# Mutating a minibinder against gelsolin

The surface in question is mostly one helix of gelsolin, with small and hydrophobic residues in the middle, acidic ones at both ends, and a short loop alongside. Gelsolin is an actin-regulating protein, and this one comes from a fish of the Percomorphaceae.

Target sequence, possibly a single domain: MAFEDAGERAGLQVWRVENMELVPVPVSLYGGFYSGDAYLVLKTQENRRGTMQHHLHYWIGSDCSQDERGAAAIFAVQMDDFLQGKPVQNREVQGHESRTFSGYFKTGLKYMVTPEPDSSTR

Starting binder, 89 residues: MDDERARRLRLLRKIRWIAEIADEFMEKYGGREGLPEDFREAASRFMKRLEKSPDNPEMLRYLLDEFADIILKFFRRAREEEREEKDDQ

Backbone model:
């Protein structure tokens, strides 16, 4: 399970849906999103009482396939349940992201085109 | 006191939501081939267990994970079959 460390400490965590699996994104690539993919983004904040508060978003690229979109939604449900938190889930759609989501990324959001040769025989 | 009931209701809504996503997926990929037998059997077993444990939040949590695994296994299989069909051409 690729998200066993989810929400353990304050900060931002990003995963990408790859081959129906949830794969961590390297921190150096945060803020860049492939239009053909779906992602999970978790913001963890320590409140005044010293407990962790979690805001979970799942981001859907404009060219994301139906099965990858479905997988992202299911993973978001699983992660929310894993965190035992109130359902603070936000669906983010490419080009229509909330201000809260966009604000997580200091240099803004960058949309990238997925190279298609690796995903097909052509 | 109401927290456990609220958690149970949230879990049931999540299960229903996942089932709706699965139905949309099956409408797209299963309409010509029908619903795969192993998926139907897994979904049937899931529904029977859900009916027997409607008021147990821990069991509902376990069932949520199990149902998600069933759906994801089916998604992977459908995607691999599409890839294999392209390679045969």
């Amino acid at each position: 399970m690729a998200f066993e460390d989810a929400g353990e400490r304050a900060g931002l965590q990003v995963w990408r849906v790859e081959n129906m699996e949830l794969v961590p994104v390297p921190v150096s690539l945060y803020g860049g999103f492939y239009s053909g993919d779906a992602y999970l983004v978790l913001k963890t904040q320590e409140n005044r009482r010293g407990t962790m508060q979690h805001h979970l978003h799942y981001w859907i690229g404009s060219d994301c396939s139906q099965d990858e979109r479905g997988a992202a939604a299911i993973f978001a449900v699983q992660m929310d349940d894993f965190l035992q938190g109130k359902p603070v889930q936000n669906r983010e759609v490419q080009g229509h992201e909330s201000r809260t989501f966009s604000g997580y990324f200091k240099t803004g959001l960058k949309y990238m085109v997925t190279p298609e040769p690796d995903s097909s025989t052509r | 006191m109401d927290d456990e009931r609220a958690r149970r209701l949230r879990l049931l809504r999540k299960i229903r939501w996942i089932a709706e996503i699965a139905d949309e997926f099956m409408e797209k990929y299963g309409g010509r081939e029908g619903l795969p037998e192993d998926f139907r059997e897994a979904a049937s077993r899931f529904m029977k267990r859900l009916e027997k444990s409607p008021d147990n939040p821990e069991m509902l949590r376990y069932l949520l994970d199990e149902f998600a695994d069933i759906i994801l296994k089916f998604f992977r299989r459908a995607r691999e079959e599409e890839r294999e069909e392209k390679d045969d051409q």

Every structure here is predicted, and every binding verdict is computed from those models, not measured. Each mutant is built on the best design so far, the working design, and compared with it. At the outset, the binder cannot be placed on gelsolin with confidence.

## 1. What does A68I do?

Binder Ala68, in helix 3, becomes a bulkier, branched isoleucine. Without a reliable pose, the alanine has no known partners.

Result: Predicted binding is essentially unchanged, and the starting sequence remains the working design. The placement is still uncertain, so contacts offer no explanation.

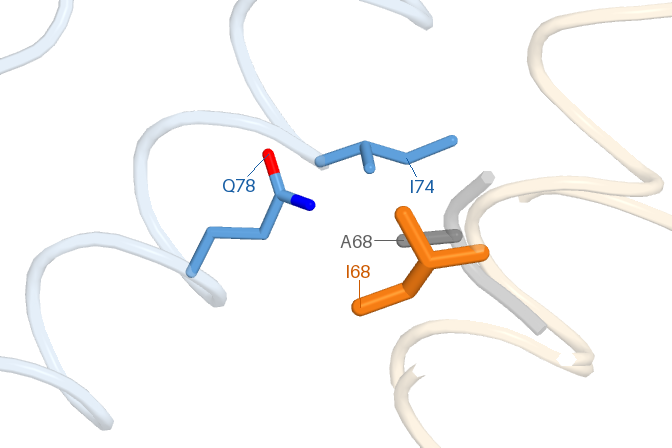
A68I near target Ile74 and Gln78, with the old side chain in gray, the new one in orange and target residues in blue. Here and below, any dashes link polar atoms that lie close in one sampled model; the text counts only contacts that most of the models share.

## 2. How do A68E and L72S fare together?

Binder Ala68 takes on a negative charge, and Leu72, one turn along, becomes a small polar serine. Neither has established contacts.

Result: This mutant is expected to be a weaker binder. It also lacks a dependable pose. A less hydrophobic helix face may be the cause, but the two effects cannot be separated.

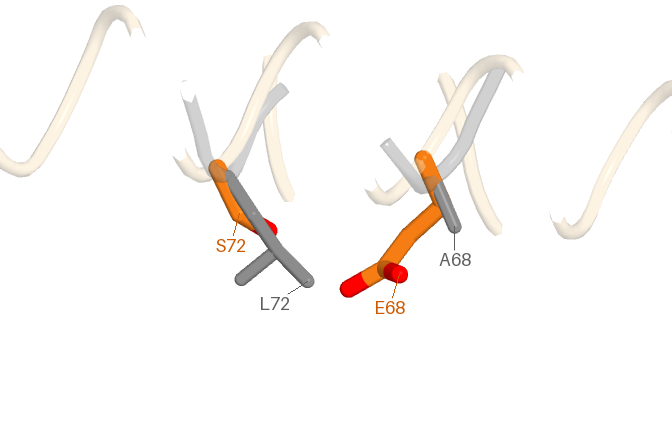
A68E and L72S, with the old binder laid onto the new pose and no target residue close enough to draw.

## 3. What happens with R61N?

Binder Arg61, in helix 3 and likewise without known partners, becomes a shorter, neutral asparagine.

Result: Predicted binding is weaker. No trustworthy contacts show why, though losing a positive charge could be costly against an acidic surface.

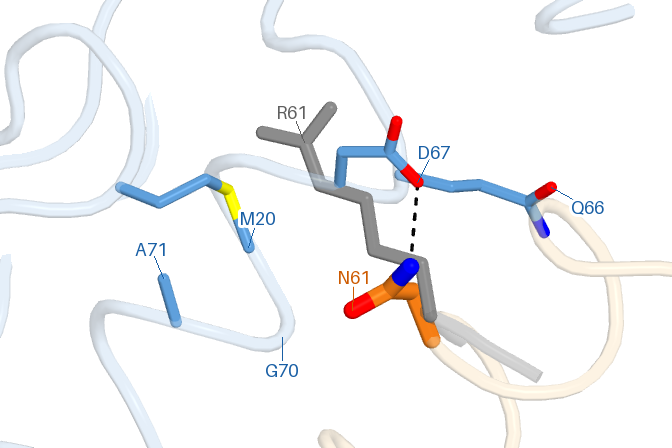
R61N with target Met20, Gln66, Asp67, Gly70 and Ala71, the old binder laid onto the new pose.

## 4. What does the charge reversal E82R do?

Binder Glu82, near the end of helix 3, becomes arginine. The glutamate's contacts are also unknown.

Result: Predicted binding is stronger, and E82R enters the working design. The binder now has a confident pose, in which Arg82 forms a salt bridge with target Asp67. Turning a likely repulsion into an attraction plausibly helps settle it there.

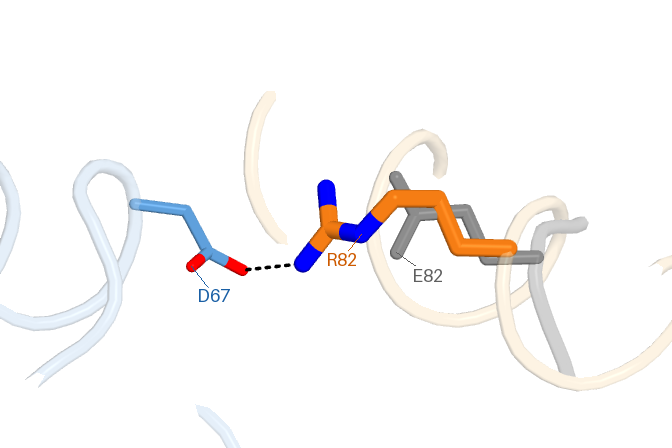
E82R beside target Asp67.

## 5. How does E24L compare?

Binder Glu24, in helix 1, only grazes target Gln66. Leucine replaces its charge with a hydrophobic group.

Result: The mutant is expected to bind more weakly, and its placement becomes uncertain. So light a contact hardly explains this, but leucine may be ill suited to a polar edge of the interface.

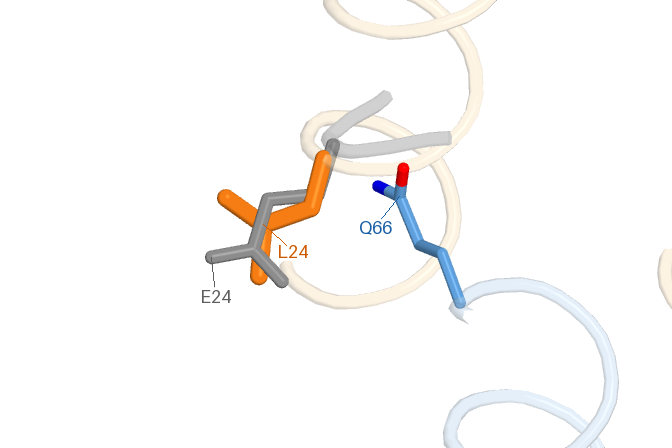
E24L beside target Gln66.

## 6. What comes of K28A?

Binder Lys28 sits in the loop after helix 1, resting against target Gln66. Alanine trims it to a methyl group.

Result: Predicted binding stays about level, and the mutation is not kept. Ala28 still touches target Gln66, suggesting that the long side chain is dispensable. Elsewhere, binder Arg61 gains a hydrogen bond to the backbone of target Asp81, while binder Arg76 loses one to the backbone of target Asn19.

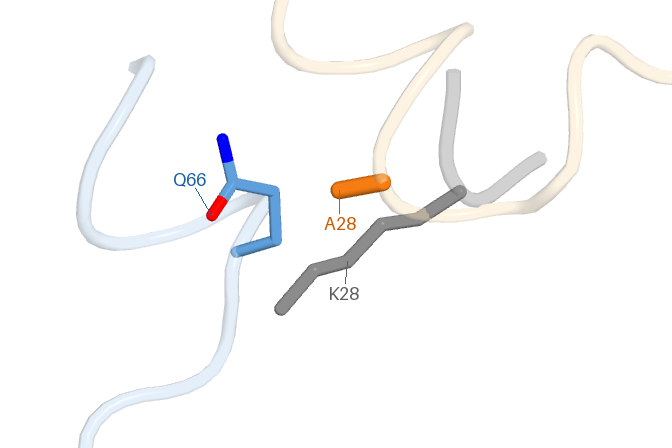
K28A beside target Gln66, with the old binder laid onto the new pose.

## 7. What do I71G and R79K do as a pair?

In helix 3, binder Ile71 lies against target Ile74. Binder Arg79 touches target Met20 and forms salt bridges with Asp67 and Glu68. One loses its side chain, and the other becomes lysine.

Result: Predicted binding is much weaker, with no reliable pose. Glycine removes a hydrophobic contact and tends to destabilize helices, while lysine may bridge two acids less well than arginine. Either could be responsible.

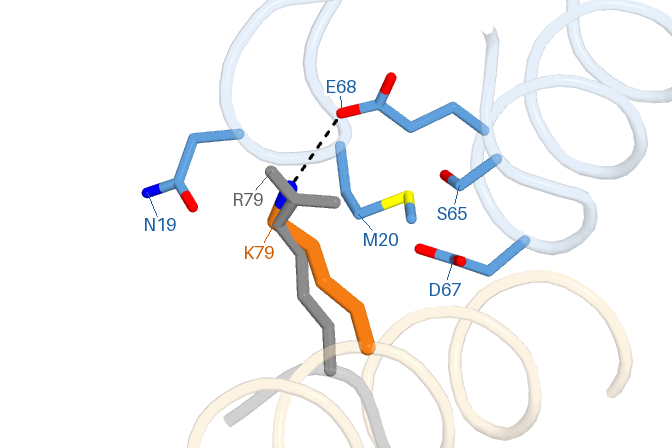
R79K with target Asn19, Met20, Ser65, Asp67 and Glu68.

## 8. How does L64M fare?

Binder Leu64, in helix 3, sits against target Asp81. Methionine is similar in size but unbranched.

Result: There is little change in predicted binding, so leucine stays. Met64 keeps the contact with target Asp81, though binder Ile18 loses touch with target Ile74. A flexible side chain of similar bulk seems acceptable here.

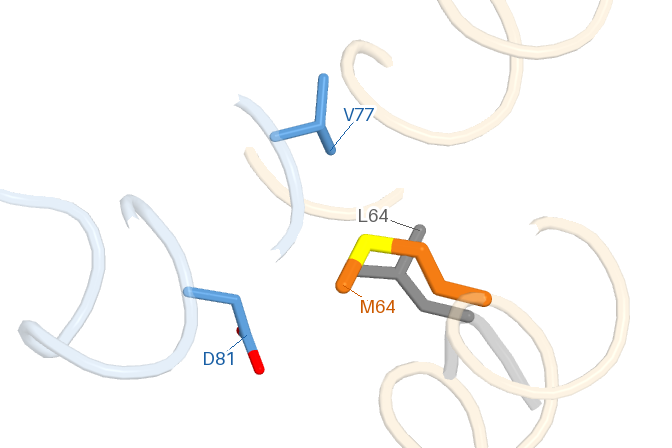
L64M near target Val77 and Asp81.

## 9. What about L64F?

The same binder leucine, next to target Asp81, now becomes an aromatic phenylalanine.

Result: This mutant is expected to be a far weaker binder, and it cannot be placed confidently. Since methionine is tolerated, the likely trouble is fitting a broad, rigid ring into this space.

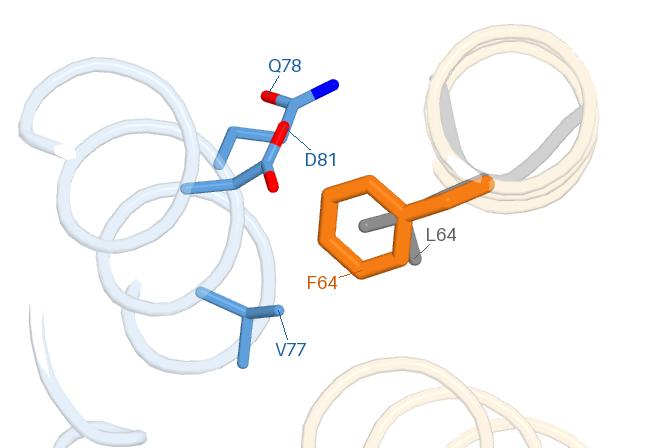
L64F near target Val77, Gln78 and Asp81.

## 10. What does I71Y change?

Binder Ile71 gives way to tyrosine, putting a ring and a hydroxyl where it meets target Ile74.

Result: Predicted binding weakens and the pose turns unreliable. Tyrosine may be too large for the snug fit between the two helices.

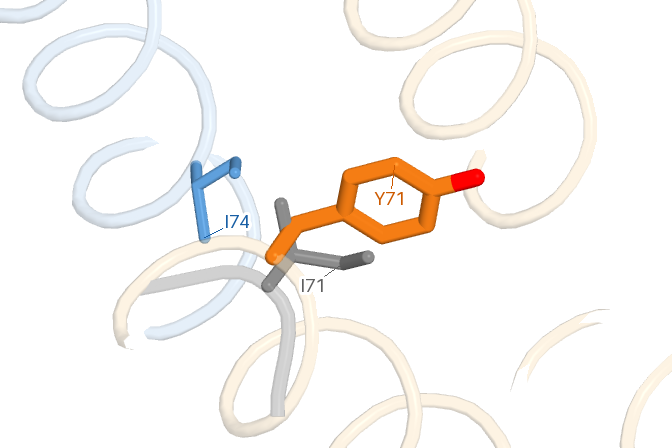
I71Y beside target Ile74.

## 11. How do F25L and L64V play out?

Binder Phe25, in helix 1, lies against target Gln66 and Asp67, and binder Leu64 against target Asp81. Both become smaller hydrophobic residues.

Result: The pair makes predicted binding much weaker, leaving no clear pose. Valine is shorter than leucine and less at home in a helix, which could matter, but neither mutation is tested alone.

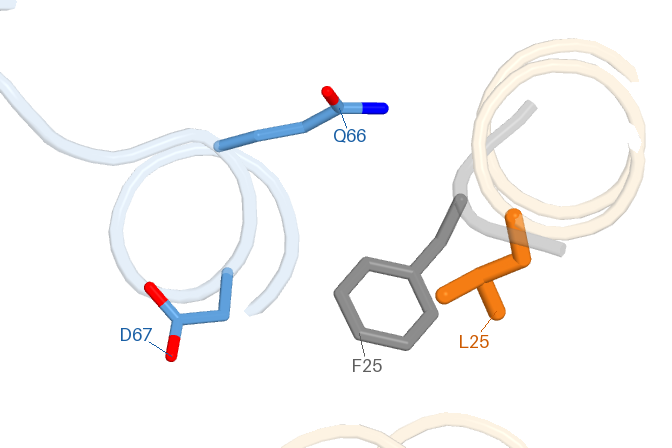
F25L near target Gln66 and Asp67.

## 12. What is the effect of F75E?

Binder Phe75, in helix 3, covers target Gly70 and Ile74. Glutamate swaps the ring for a negative charge.

Result: A weaker binder is expected, and the model no longer settles on a pose. Glycine leaves room on the target helix that a ring can fill, whereas glutamate probably brings charge into a nonpolar patch.

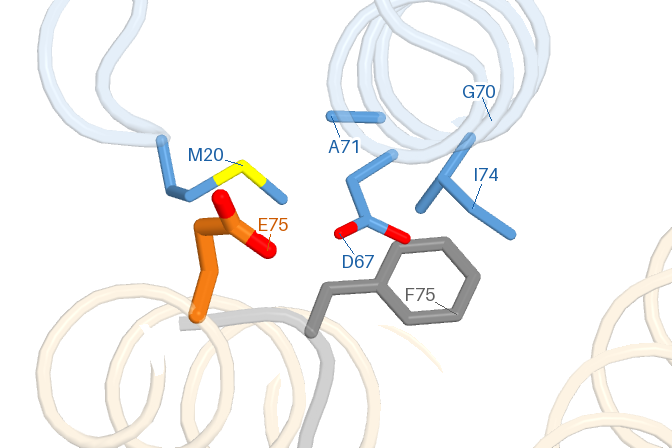
F75E with target Met20, Asp67, Gly70, Ala71 and Ile74.

## 13. Where does R61Y lead?

In the working design, binder Arg61 lies along target Asp81 and forms a salt bridge with it. Tyrosine is large too, but neutral.

Result: Predicted binding is weaker and the placement doubtful. Asparagine and tyrosine both fall short here, which points to the positive charge as the useful feature.

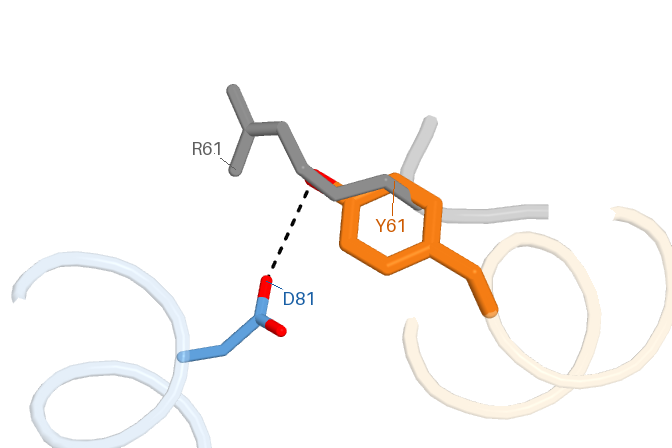
R61Y beside target Asp81.

## 14. What do F75W and R79Y do together?

Binder Phe75, over target Gly70 and Ile74, grows to tryptophan. Binder Arg79, which touches target Met20 and pairs with Asp67 and Glu68, becomes tyrosine.

Result: The double mutant is expected to bind more weakly and has no dependable pose. Tyrosine cannot make the salt bridges, and tryptophan may crowd the target helix, but their shares of the loss are unknown.

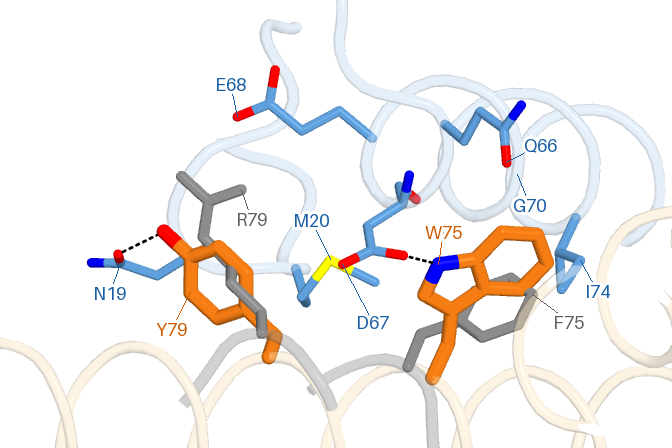
F75W and R79Y with target Asn19, Met20, Gln66, Asp67, Glu68, Gly70 and Ile74.

## 15. How do K14H and L72A compare?

Binder Lys14, in helix 1, touches target Val77 and forms a salt bridge with Asp80. Binder Leu72 nestles against target Ala71, Ile74 and Phe75. Both get shorter side chains.

Result: Predicted binding is far weaker, and confidence in the pose is gone. Histidine is mostly uncharged at neutral pH, and alanine probably leaves a hydrophobic gap. One or both may account for the drop.

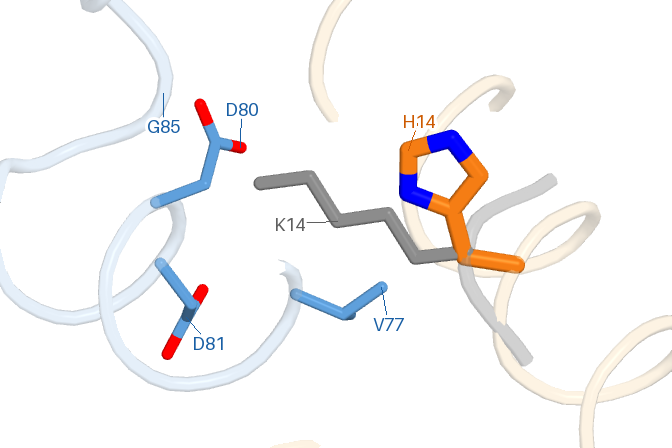
K14H near target Val77, Asp80, Asp81 and Gly85, with the mutant laid onto the earlier design's pose.

## 16. What happens with I71F?

Binder Ile71, the partner of target Ile74, becomes phenylalanine, which is tyrosine without the hydroxyl.

Result: This too is expected to be a weaker binder, without a firm placement. With both aromatics losing ground, the ring's size or shape is a likelier problem than the hydroxyl.

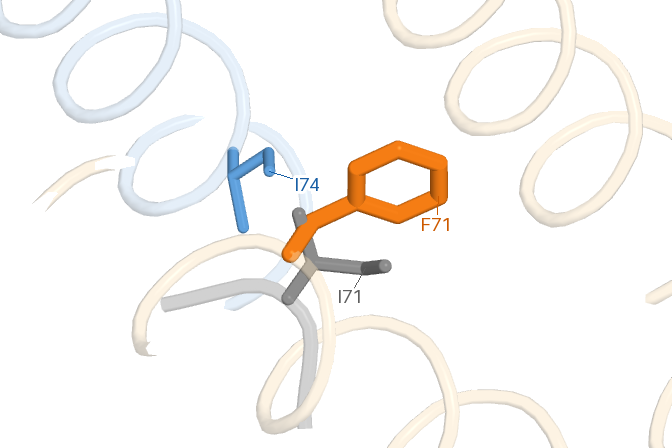
I71F beside target Ile74.

## 17. What comes of F25N with D65H?

Binder Phe25, against target Gln66 and Asp67, becomes a polar asparagine. Binder Asp65, in helix 3 and close to the like charge of target Asp81, becomes histidine.

Result: Predicted binding is much stronger, and both mutations join the working design. Asn25 still touches target Gln66 and hydrogen-bonds to the backbone of Asp67. His65 lies against target Gln78 and Asp81, hydrogen-bonding to the latter. Binder Arg61 also gains a hydrogen bond to that aspartate's backbone.

Relieving a repulsion and matching polar groups at both ends of the site plausibly explains the gain, though neither mutation can be credited alone.

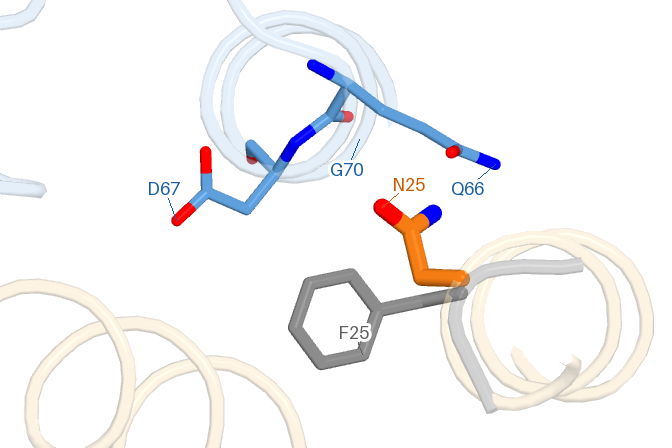
F25N near target Gln66, Asp67 and Gly70.

## 18. What does E24S do?

Binder Glu24 now hydrogen-bonds to target Gln66 through its own backbone. Serine shortens the side chain and removes its charge.

Result: Predicted binding is about the same, so glutamate stays. Ser24 keeps the bond, as a backbone contact should allow. Given leucine's loss in an earlier background, polarity may matter more here than charge or length.

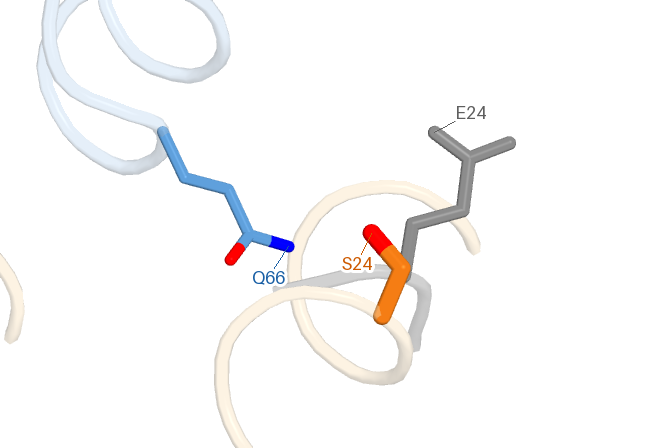
E24S beside target Gln66.

## 19. How does W17F fare?

Binder Trp17, in helix 1, rests on target Val77. Phenylalanine is a smaller aromatic.

Result: The mutant is expected to be a stronger binder and becomes the working design. Phe17 touches target Ala73 as well as Val77. Binder Leu64 now reaches target Val77, and binder Arg79 gains a hydrogen bond to target Ser65 and a salt bridge with Asp67. In exchange, binder Lys14 loses a salt bridge with target Asp81, and binder Ile18 leaves target Val77. The smaller ring may let the helices seat better.

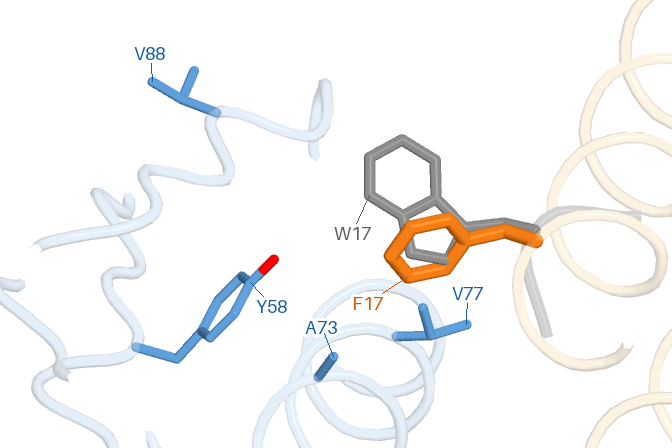
W17F among target Tyr58, Ala73, Val77 and Val88.

## What does this gelsolin surface want?

The best design carries W17F, F25N, D65H and E82R. Its modelled interface is confident, and its predicted binding is much stronger than at the start.

Final sequence: MDDERARRLRLLRKIRFIAEIADENMEKYGGREGLPEDFREAASRFMKRLEKSPDNPEMLRYLLHEFADIILKFFRRAREERREEKDDQ

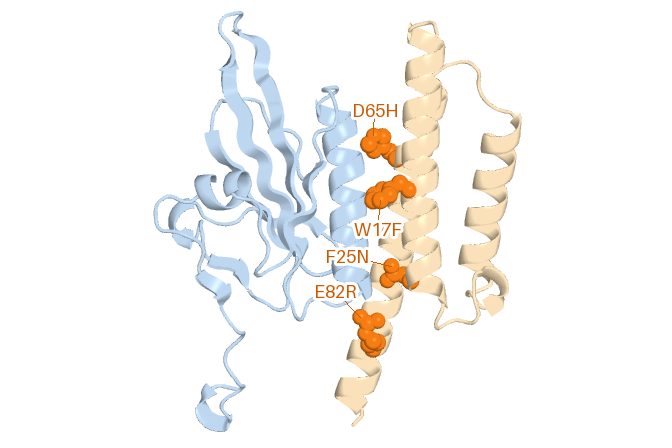
The final complex, with the target in pale blue, the binder in pale orange and side chains that differ from the start as orange spheres.

In the middle, the predictions favor closely fitted hydrophobic side chains. Binder Phe17, Ile18, Ile21, Leu64, Ile71, Leu72 and Phe75 cover the target helix from Gly70 to Val77. Phenylalanine beats tryptophan at binder position 17, and position 64 accepts leucine or methionine.

At the acidic ends, they favor positive charges and hydrogen-bonding groups. Binder Lys14 pairs with target Asp80, and binder Arg61 with target Asp81, while binder His65 and Asp69 hydrogen-bond to target Gln78. At the other end, binder Arg79 and Arg82 meet target Asp67, with Arg79 also reaching Glu68, and binder Asn25 bonds to the target backbone. Binder Arg76 and Arg83 contact the target loop at Met20 and Asn19, respectively.

The models argue against aromatic rings at binder positions 64 and 71, glutamate at 75, leucine at 24 and neutral replacements for Arg61. Paired mutations suggest, less firmly, leaving binder Lys14, Leu72 and Arg79 alone. Above all, the predictions favor keeping the binder's acidic side chains away from target Asp67 and Asp81.